Student: What surface does this nanobody cover on its target, pig triokinase/FMN cyclase (TKFC)?

Target: KQMVRVLERVCTTLLGLEDQLNALDRAAGDGDCGTTHSRAARAIQGWLKESPPPASPAQLLSKLSLLLLEKMGGSSGALYGLFLTAAAQPLKAKTDLAAWSAAMDAGLEAMQKYGKAAPGDRTMLDSLWAAGQELQAWKSPGANLLPVLTKALLENAEAAAEATKNMEAGAGRASYISSARLDQPDPGAVAAAAILRAILE

Starting nanobody: QLQLVESGGGLVQPGGSLRLSCEASGFTFSDYAMGWYRQAPGKQRELVAEIYSEGYTIYADSVKGRFTISRDNAKNTVYLQMNSLRPEDTAIYYCAATGHPSGSPKDYWGKGTPVTVSS

Co-folded model of the target and the binder:
């Protein structure tokens, strides 16, 4: 029940950002980042109407990975699919904060190694990396400190998304676009930060 | 321009095996995540397997343990080894290429190769 509400909140957030993300995507891309994320949101909504989500976090992340690879597509779908499949592995045995930190680390490592993304490349990884660095820096806070960690994590991810406006376009396909057109944040990083906020608030 | 050509489909009895190949031409293959998808008559296209650069793989639940995706970057080719085939595996199988997130070229699809599993 709680997981369904979280997933619906993520979907509502992405649908509401469609136009903004498409506008940001025109600076360095083909103007479809918002449309792509809305397609993912609609696929998740359709899945929830047909099936209850798995109670196990590992099974949930694995199912979401397959759904995004299948229905979202594109570079974003491939990268989310990779992250979610890798993140599911540490959650098979335990679901405490340490296991979620390990899940974040596993997802980020997979994106870097197999997705060939790095911090500073102006992608969704910039936001996720910042969240992961914050989670790791806290080193197993007690339960009474989780709200402080959550606030810090979200602020760090959102700041990293904003900071992508200062990054060079030469880190990816955007390198053929003049640097004057990249004074806006990366839409993938903005979307990733928004997803994290929808999950954790 | 990237072109994807699938081959190796055909008619096979239940329990049999087939190996699909997808040869890419037109640019650097190793920059792409490669996948196999399938579409049975009257159904939506579904993921079968995905393979990333350097060999990380993801499989649909319905094919785990029976199918193996692999790639040969030197030959610009991705393969799908299909074992223990079932009538439910009957479909047109499509090869797809998805660019790196930091290099985001458009997705490319092959024309498909039919696979029929029947007694």

Tutor: It covers a leucine-rich patch of helices and the neighboring loops, where glycines leave the backbone accessible. Every structure and every effect on binding here is computed rather than measured. Numbering runs sequentially along each chain, not by an antibody scheme. Each step is compared with the best design so far, the parent sequence.

Student: In the binder's CDR2, Ile58 rests against target Leu69 and Thr85. What does p.Ile58Met do?

Tutor: Computed binding goes down sharply, and the mutation is dropped. The nanobody can no longer be placed reliably, so its contacts are unknown. Perhaps this helical patch suits a compact, branched side chain better than a long, flexible one.

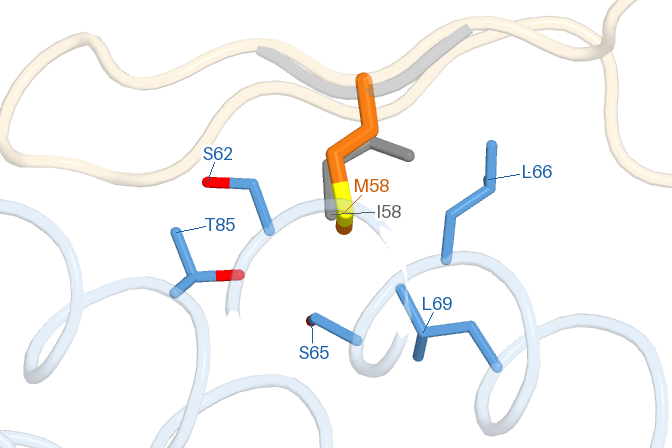
The p.Ile58Met site, with the old binder overlaid on the new pose, the old side chain gray, the new one orange, and target residues including Leu66, Leu69 and Thr85 blue. Throughout, dashed lines are the polar contacts of just the one model drawn; the description keeps to bonds found in a majority of the models.

Student: Binder Glu54, also in CDR2, lies against target Tyr114. How does p.Glu54Leu fare?

Tutor: It comes out far behind in the prediction, so the parent sequence stays. There is no trustworthy pose to explain why, though this loop position may prefer a polar residue.

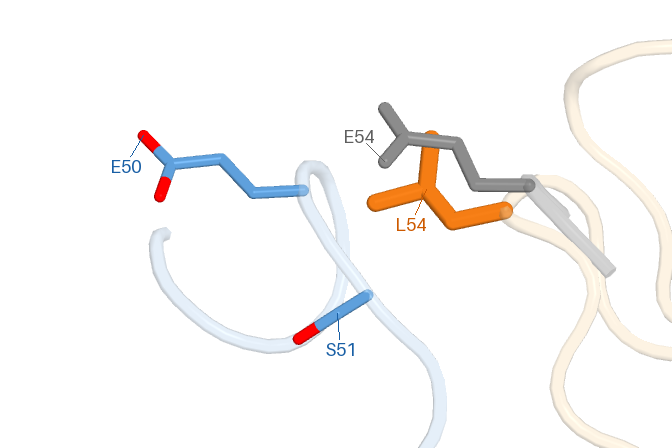
An overlay for p.Glu54Leu, showing target Glu50 and Ser51.

Student: In CDR3, Pro101 touches target Leu79. What about p.Pro101Ile?

Tutor: It is predicted to be neutral and is not kept. Isoleucine retains that contact, reaches target Ala117, Thr123 and Ala171, and forms a backbone hydrogen bond with Gly172. Losses elsewhere, including binder Ser53's bond to target Tyr114, may offset the gains.

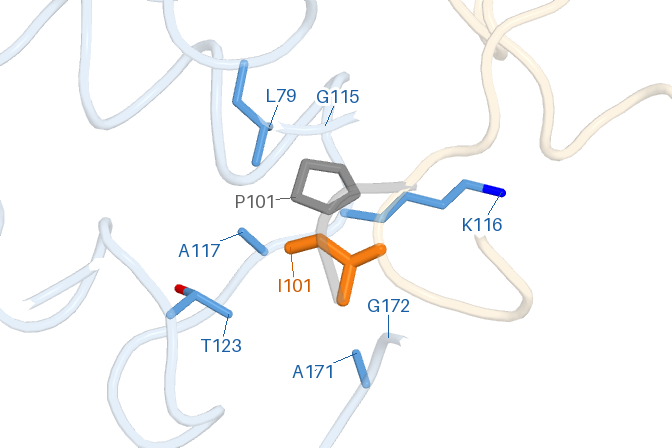
The p.Pro101Ile site with target Leu79, Ala117, Thr123, Ala171 and Gly172.

Student: Further along CDR3, Pro105 leans on target Arg173. What happens with p.Pro105Ala?

Tutor: Computed binding holds about level, and proline stays. Alanine only grazes target Asp32, Gly74 and Ser75, which suggests that neither the proline ring nor its arginine contact is essential.

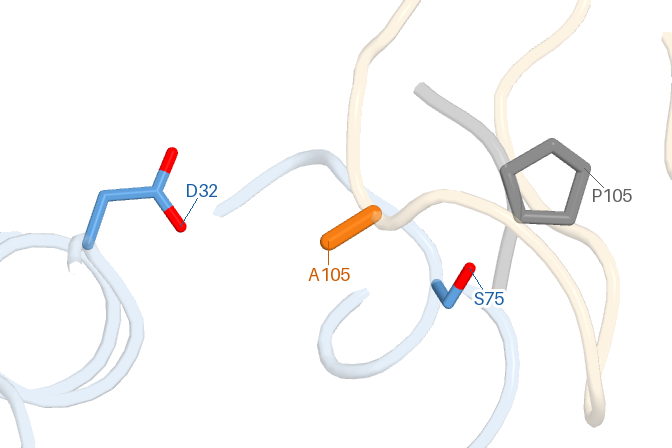
An overlay for p.Pro105Ala, showing target Asp32 and Ser75.

Student: And p.Pro105Asn, replacing the same proline beside target Arg173?

Tutor: Computed binding goes up greatly, making this the parent sequence. Asparagine nestles against target Thr36 and Gly74 and hydrogen-bonds to the backbones of Ser75 and Ser76 and the Ser76 side chain. Binder Ser104 adds a backbone bond to target Ser75. The amide probably suits this polar stretch because it both donates and accepts hydrogen bonds, which proline and alanine side chains cannot do.

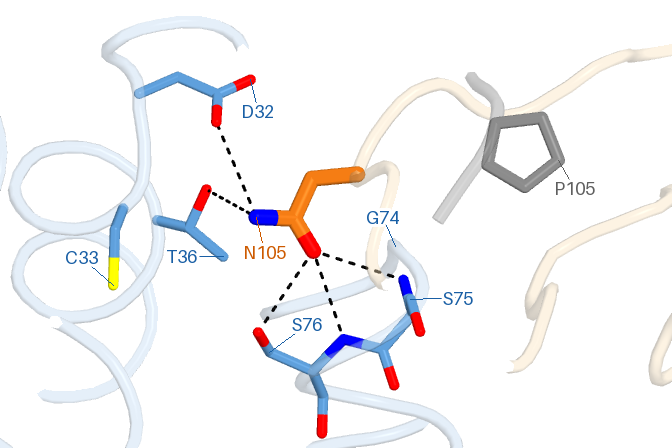
An overlay for p.Pro105Asn, showing target Thr36, Gly74, Ser75 and Ser76.

Student: Back in CDR2, Tyr56 covers target Leu82, Thr85 and Tyr114. What follows from p.Tyr56Lys?

Tutor: It is predicted to be strongly deleterious, so tyrosine remains. The complex is too uncertain to read contacts from. A flexible, charged lysine is probably a poor substitute for a broad ring on this largely nonpolar surface.

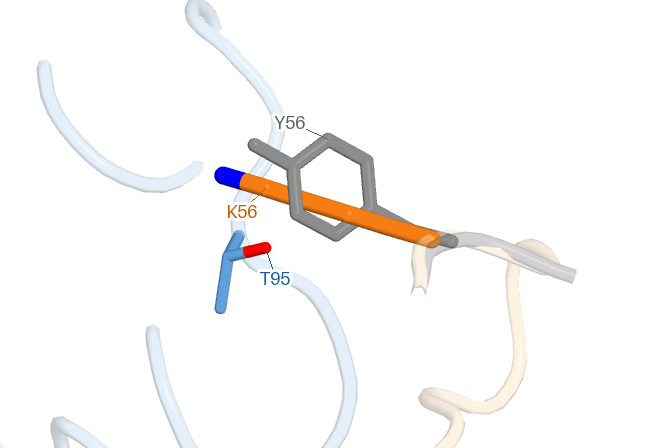
An overlay for p.Tyr56Lys, showing target Thr95.

Student: His100 in CDR3 hydrogen-bonds through its backbone to target Ser75. How does p.His100Tyr compare?

Tutor: It comes out ahead in the prediction and is carried forward. Tyrosine lies along target Gly115 and Lys116 and bonds to the Tyr114 backbone. Target Lys116 also trades its salt bridge with binder Glu54 for one with Asp31, and gains a bond to the backbone of binder Ser30. The longer aromatic side chain may fit this loop better while helping CDR1 engage.

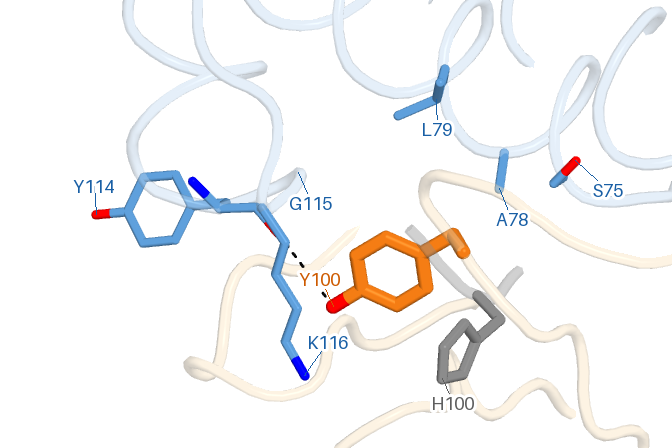
The p.His100Tyr site with target Ser75, Tyr114, Gly115 and Lys116.

Student: The binder's Glu50, in CDR2, sits against target Leu69. What does p.Glu50Phe give?

Tutor: The prediction is roughly a tie, leaving the parent sequence unchanged. Phenylalanine touches target Leu69 and Ala78, a plausible nonpolar match, but contacts elsewhere are both gained and lost and may cancel any benefit.

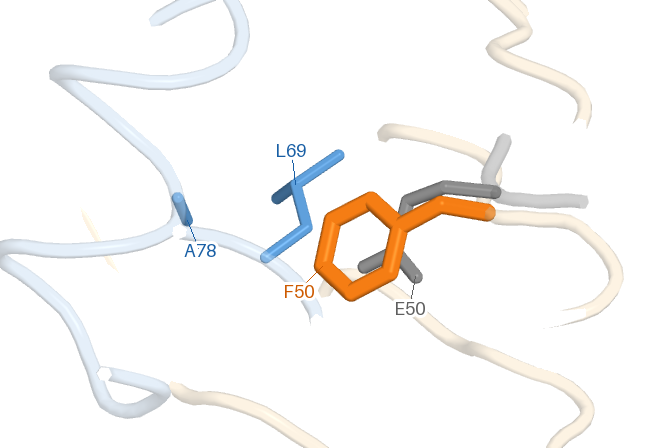
The p.Glu50Phe site with target Leu69 and Ala78.

Student: What about p.Glu50Leu, at that same contact with target Leu69?

Tutor: This step is also predicted to be neutral and is set aside. Leucine simply keeps the contact, so removing the charge seems insufficient by itself.

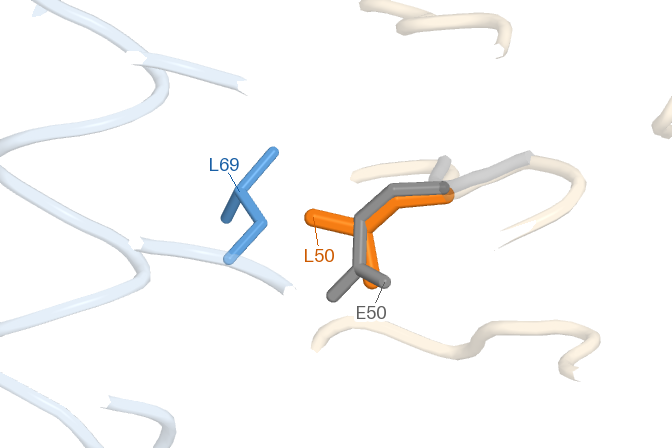
The p.Glu50Leu site with target Leu69.

Student: Tyr52 in CDR2 contacts target Ala78 and Leu82 and bonds to the Ala78 backbone. How does p.Tyr52Leu do?

Tutor: Computed binding drops steeply, and tyrosine is retained. Leucine touches target Leu82 and Tyr114 but loses Ala78, while binder Tyr100 loses its bond to target Tyr114. A short, branched side chain may fit poorly here and unsettle its neighbors.

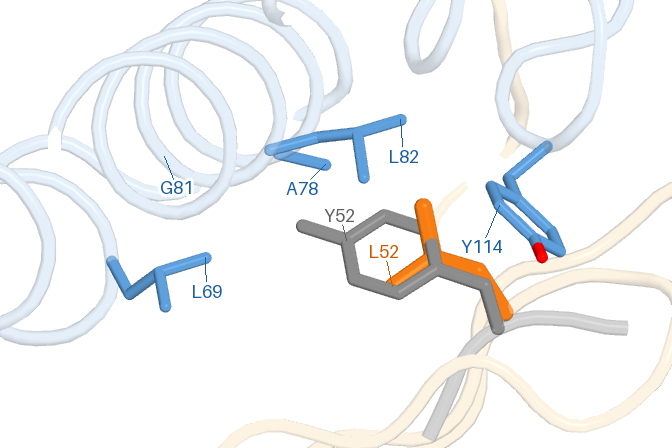
The p.Tyr52Leu site with target Ala78, Leu82 and Tyr114.

Student: Returning to binder Glu50 beside target Leu69, what does p.Glu50Tyr do?

Tutor: It edges slightly ahead in the prediction and joins the parent sequence. Tyrosine touches target Leu69 and Ala78 just as phenylalanine does, so the contacts don't explain its small advantage.

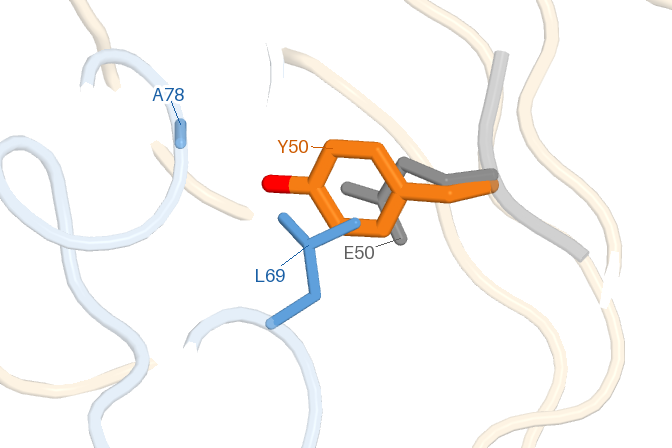
The p.Glu50Tyr site with target Leu69 and Ala78.

Student: Binder Tyr52 now touches target Ala78 and Leu82 and bonds to both backbones. What happens with p.Tyr52Met?

Tutor: Computed binding is essentially unchanged, and the mutation is not adopted. Methionine keeps only the Leu82 contact, while binder Tyr56 and Ser104 gain bonds to the backbones of target Ala86 and Ser75, respectively. Tyrosine's hydrogen bonds thus appear dispensable. Methionine's length and flexibility may serve where leucine's shape does not, although the two mutations have different parent sequences.

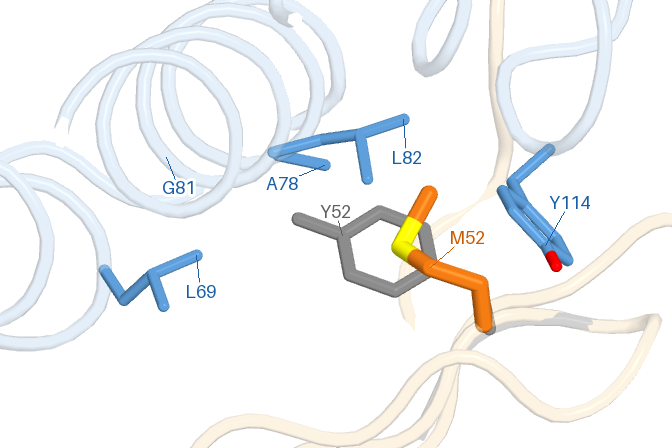
The p.Tyr52Met site with target Ala78, Gly81 and Leu82.

Student: Next door in CDR2, Ser53 just brushes target Lys116. What about p.Ser53Gln?

Tutor: It is predicted to be deleterious, so serine stays. Glutamine makes fuller contact with the lysine, but binder Tyr100 shifts from target Tyr114 and Gly115 toward Ala171 and Gly172. The extra bulk may disturb that tyrosine's seating.

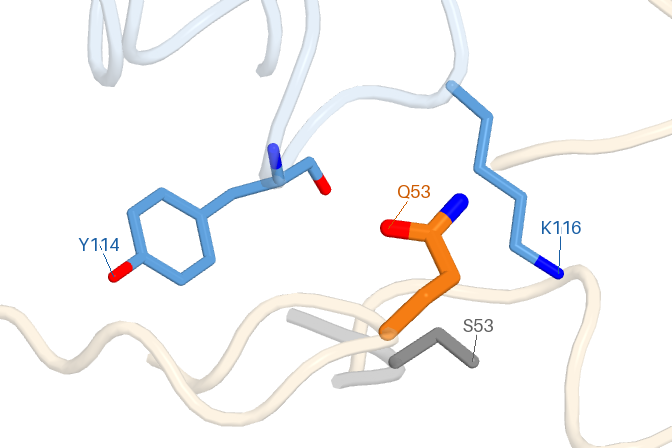
The p.Ser53Gln site with target Tyr114 and Lys116.

Student: And p.Tyr52Asn, replacing the binder ring that lies on target Ala78 and Leu82?

Tutor: That falls far behind in the prediction and is discarded. Asparagine leaves both residues and bonds to the target's Tyr114 backbone. Binder Ser30 and Asp31 lose their links to target Lys116, and framework contacts rearrange. A small polar residue probably cannot fill this nonpolar space, allowing the nanobody to shift.

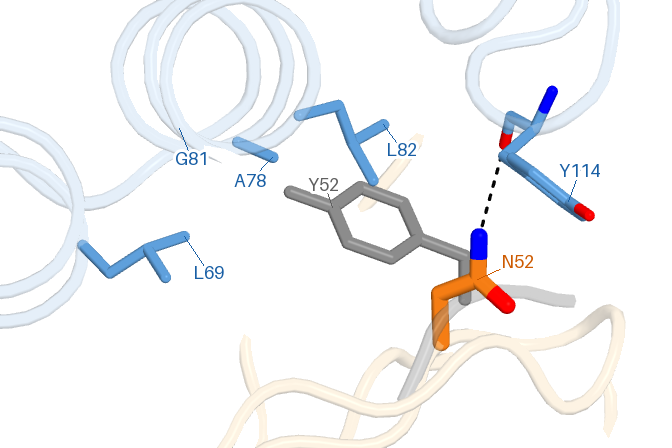
The p.Tyr52Asn site with target Ala78, Leu82 and Tyr114.

Student: Which design is best overall?

Tutor: The one combining p.Pro105Asn, p.His100Tyr and p.Glu50Tyr. Its computed binding is far above the start's, and its interface is predicted with confidence.

Its sequence is: QLQLVESGGGLVQPGGSLRLSCEASGFTFSDYAMGWYRQAPGKQRELVAYIYSEGYTIYADSVKGRFTISRDNAKNTVYLQMNSLRPEDTAIYYCAATGYPSGSNKDYWGKGTPVTVSS

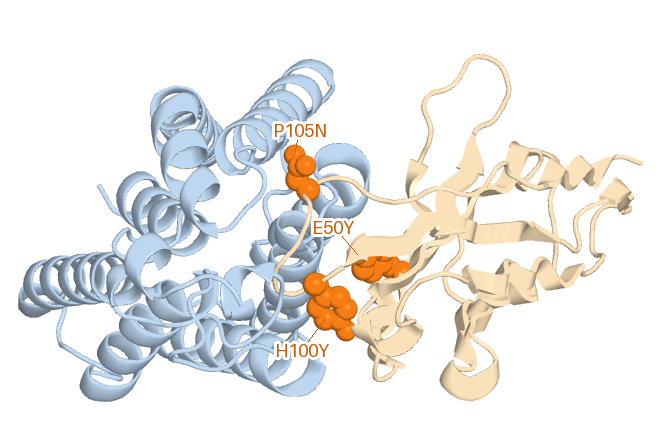
The whole final complex, with the target pale blue, the binder pale orange and the side chains that differ from the start as orange spheres.

Student: So what does this target want from a binder?

Tutor: Over the helical patch around target Leu69, Ala78, Leu82 and Thr85, the predictions favor well-fitted nonpolar bulk. In the binder, that means branched Ile58, aromatic Tyr56, and tyrosine or methionine at 52. Position 50 is tolerant, with a slight preference for tyrosine.

Along the target's loops, they favor side chains that can hydrogen-bond. Binder Asn105 brings the largest predicted gain, though its partners vary: in the final complex it bonds to target Asp32 and touches Thr36. Binder Tyr100 engages the target from Tyr114 to Lys116, alongside the salt bridge from binder Asp31.

The changes they disfavor in the binder are leucine or asparagine at 52, glutamine at 53, leucine at 54, lysine at 56 and methionine at 58. Extra contacts alone, as with isoleucine at 101, need not raise computed binding.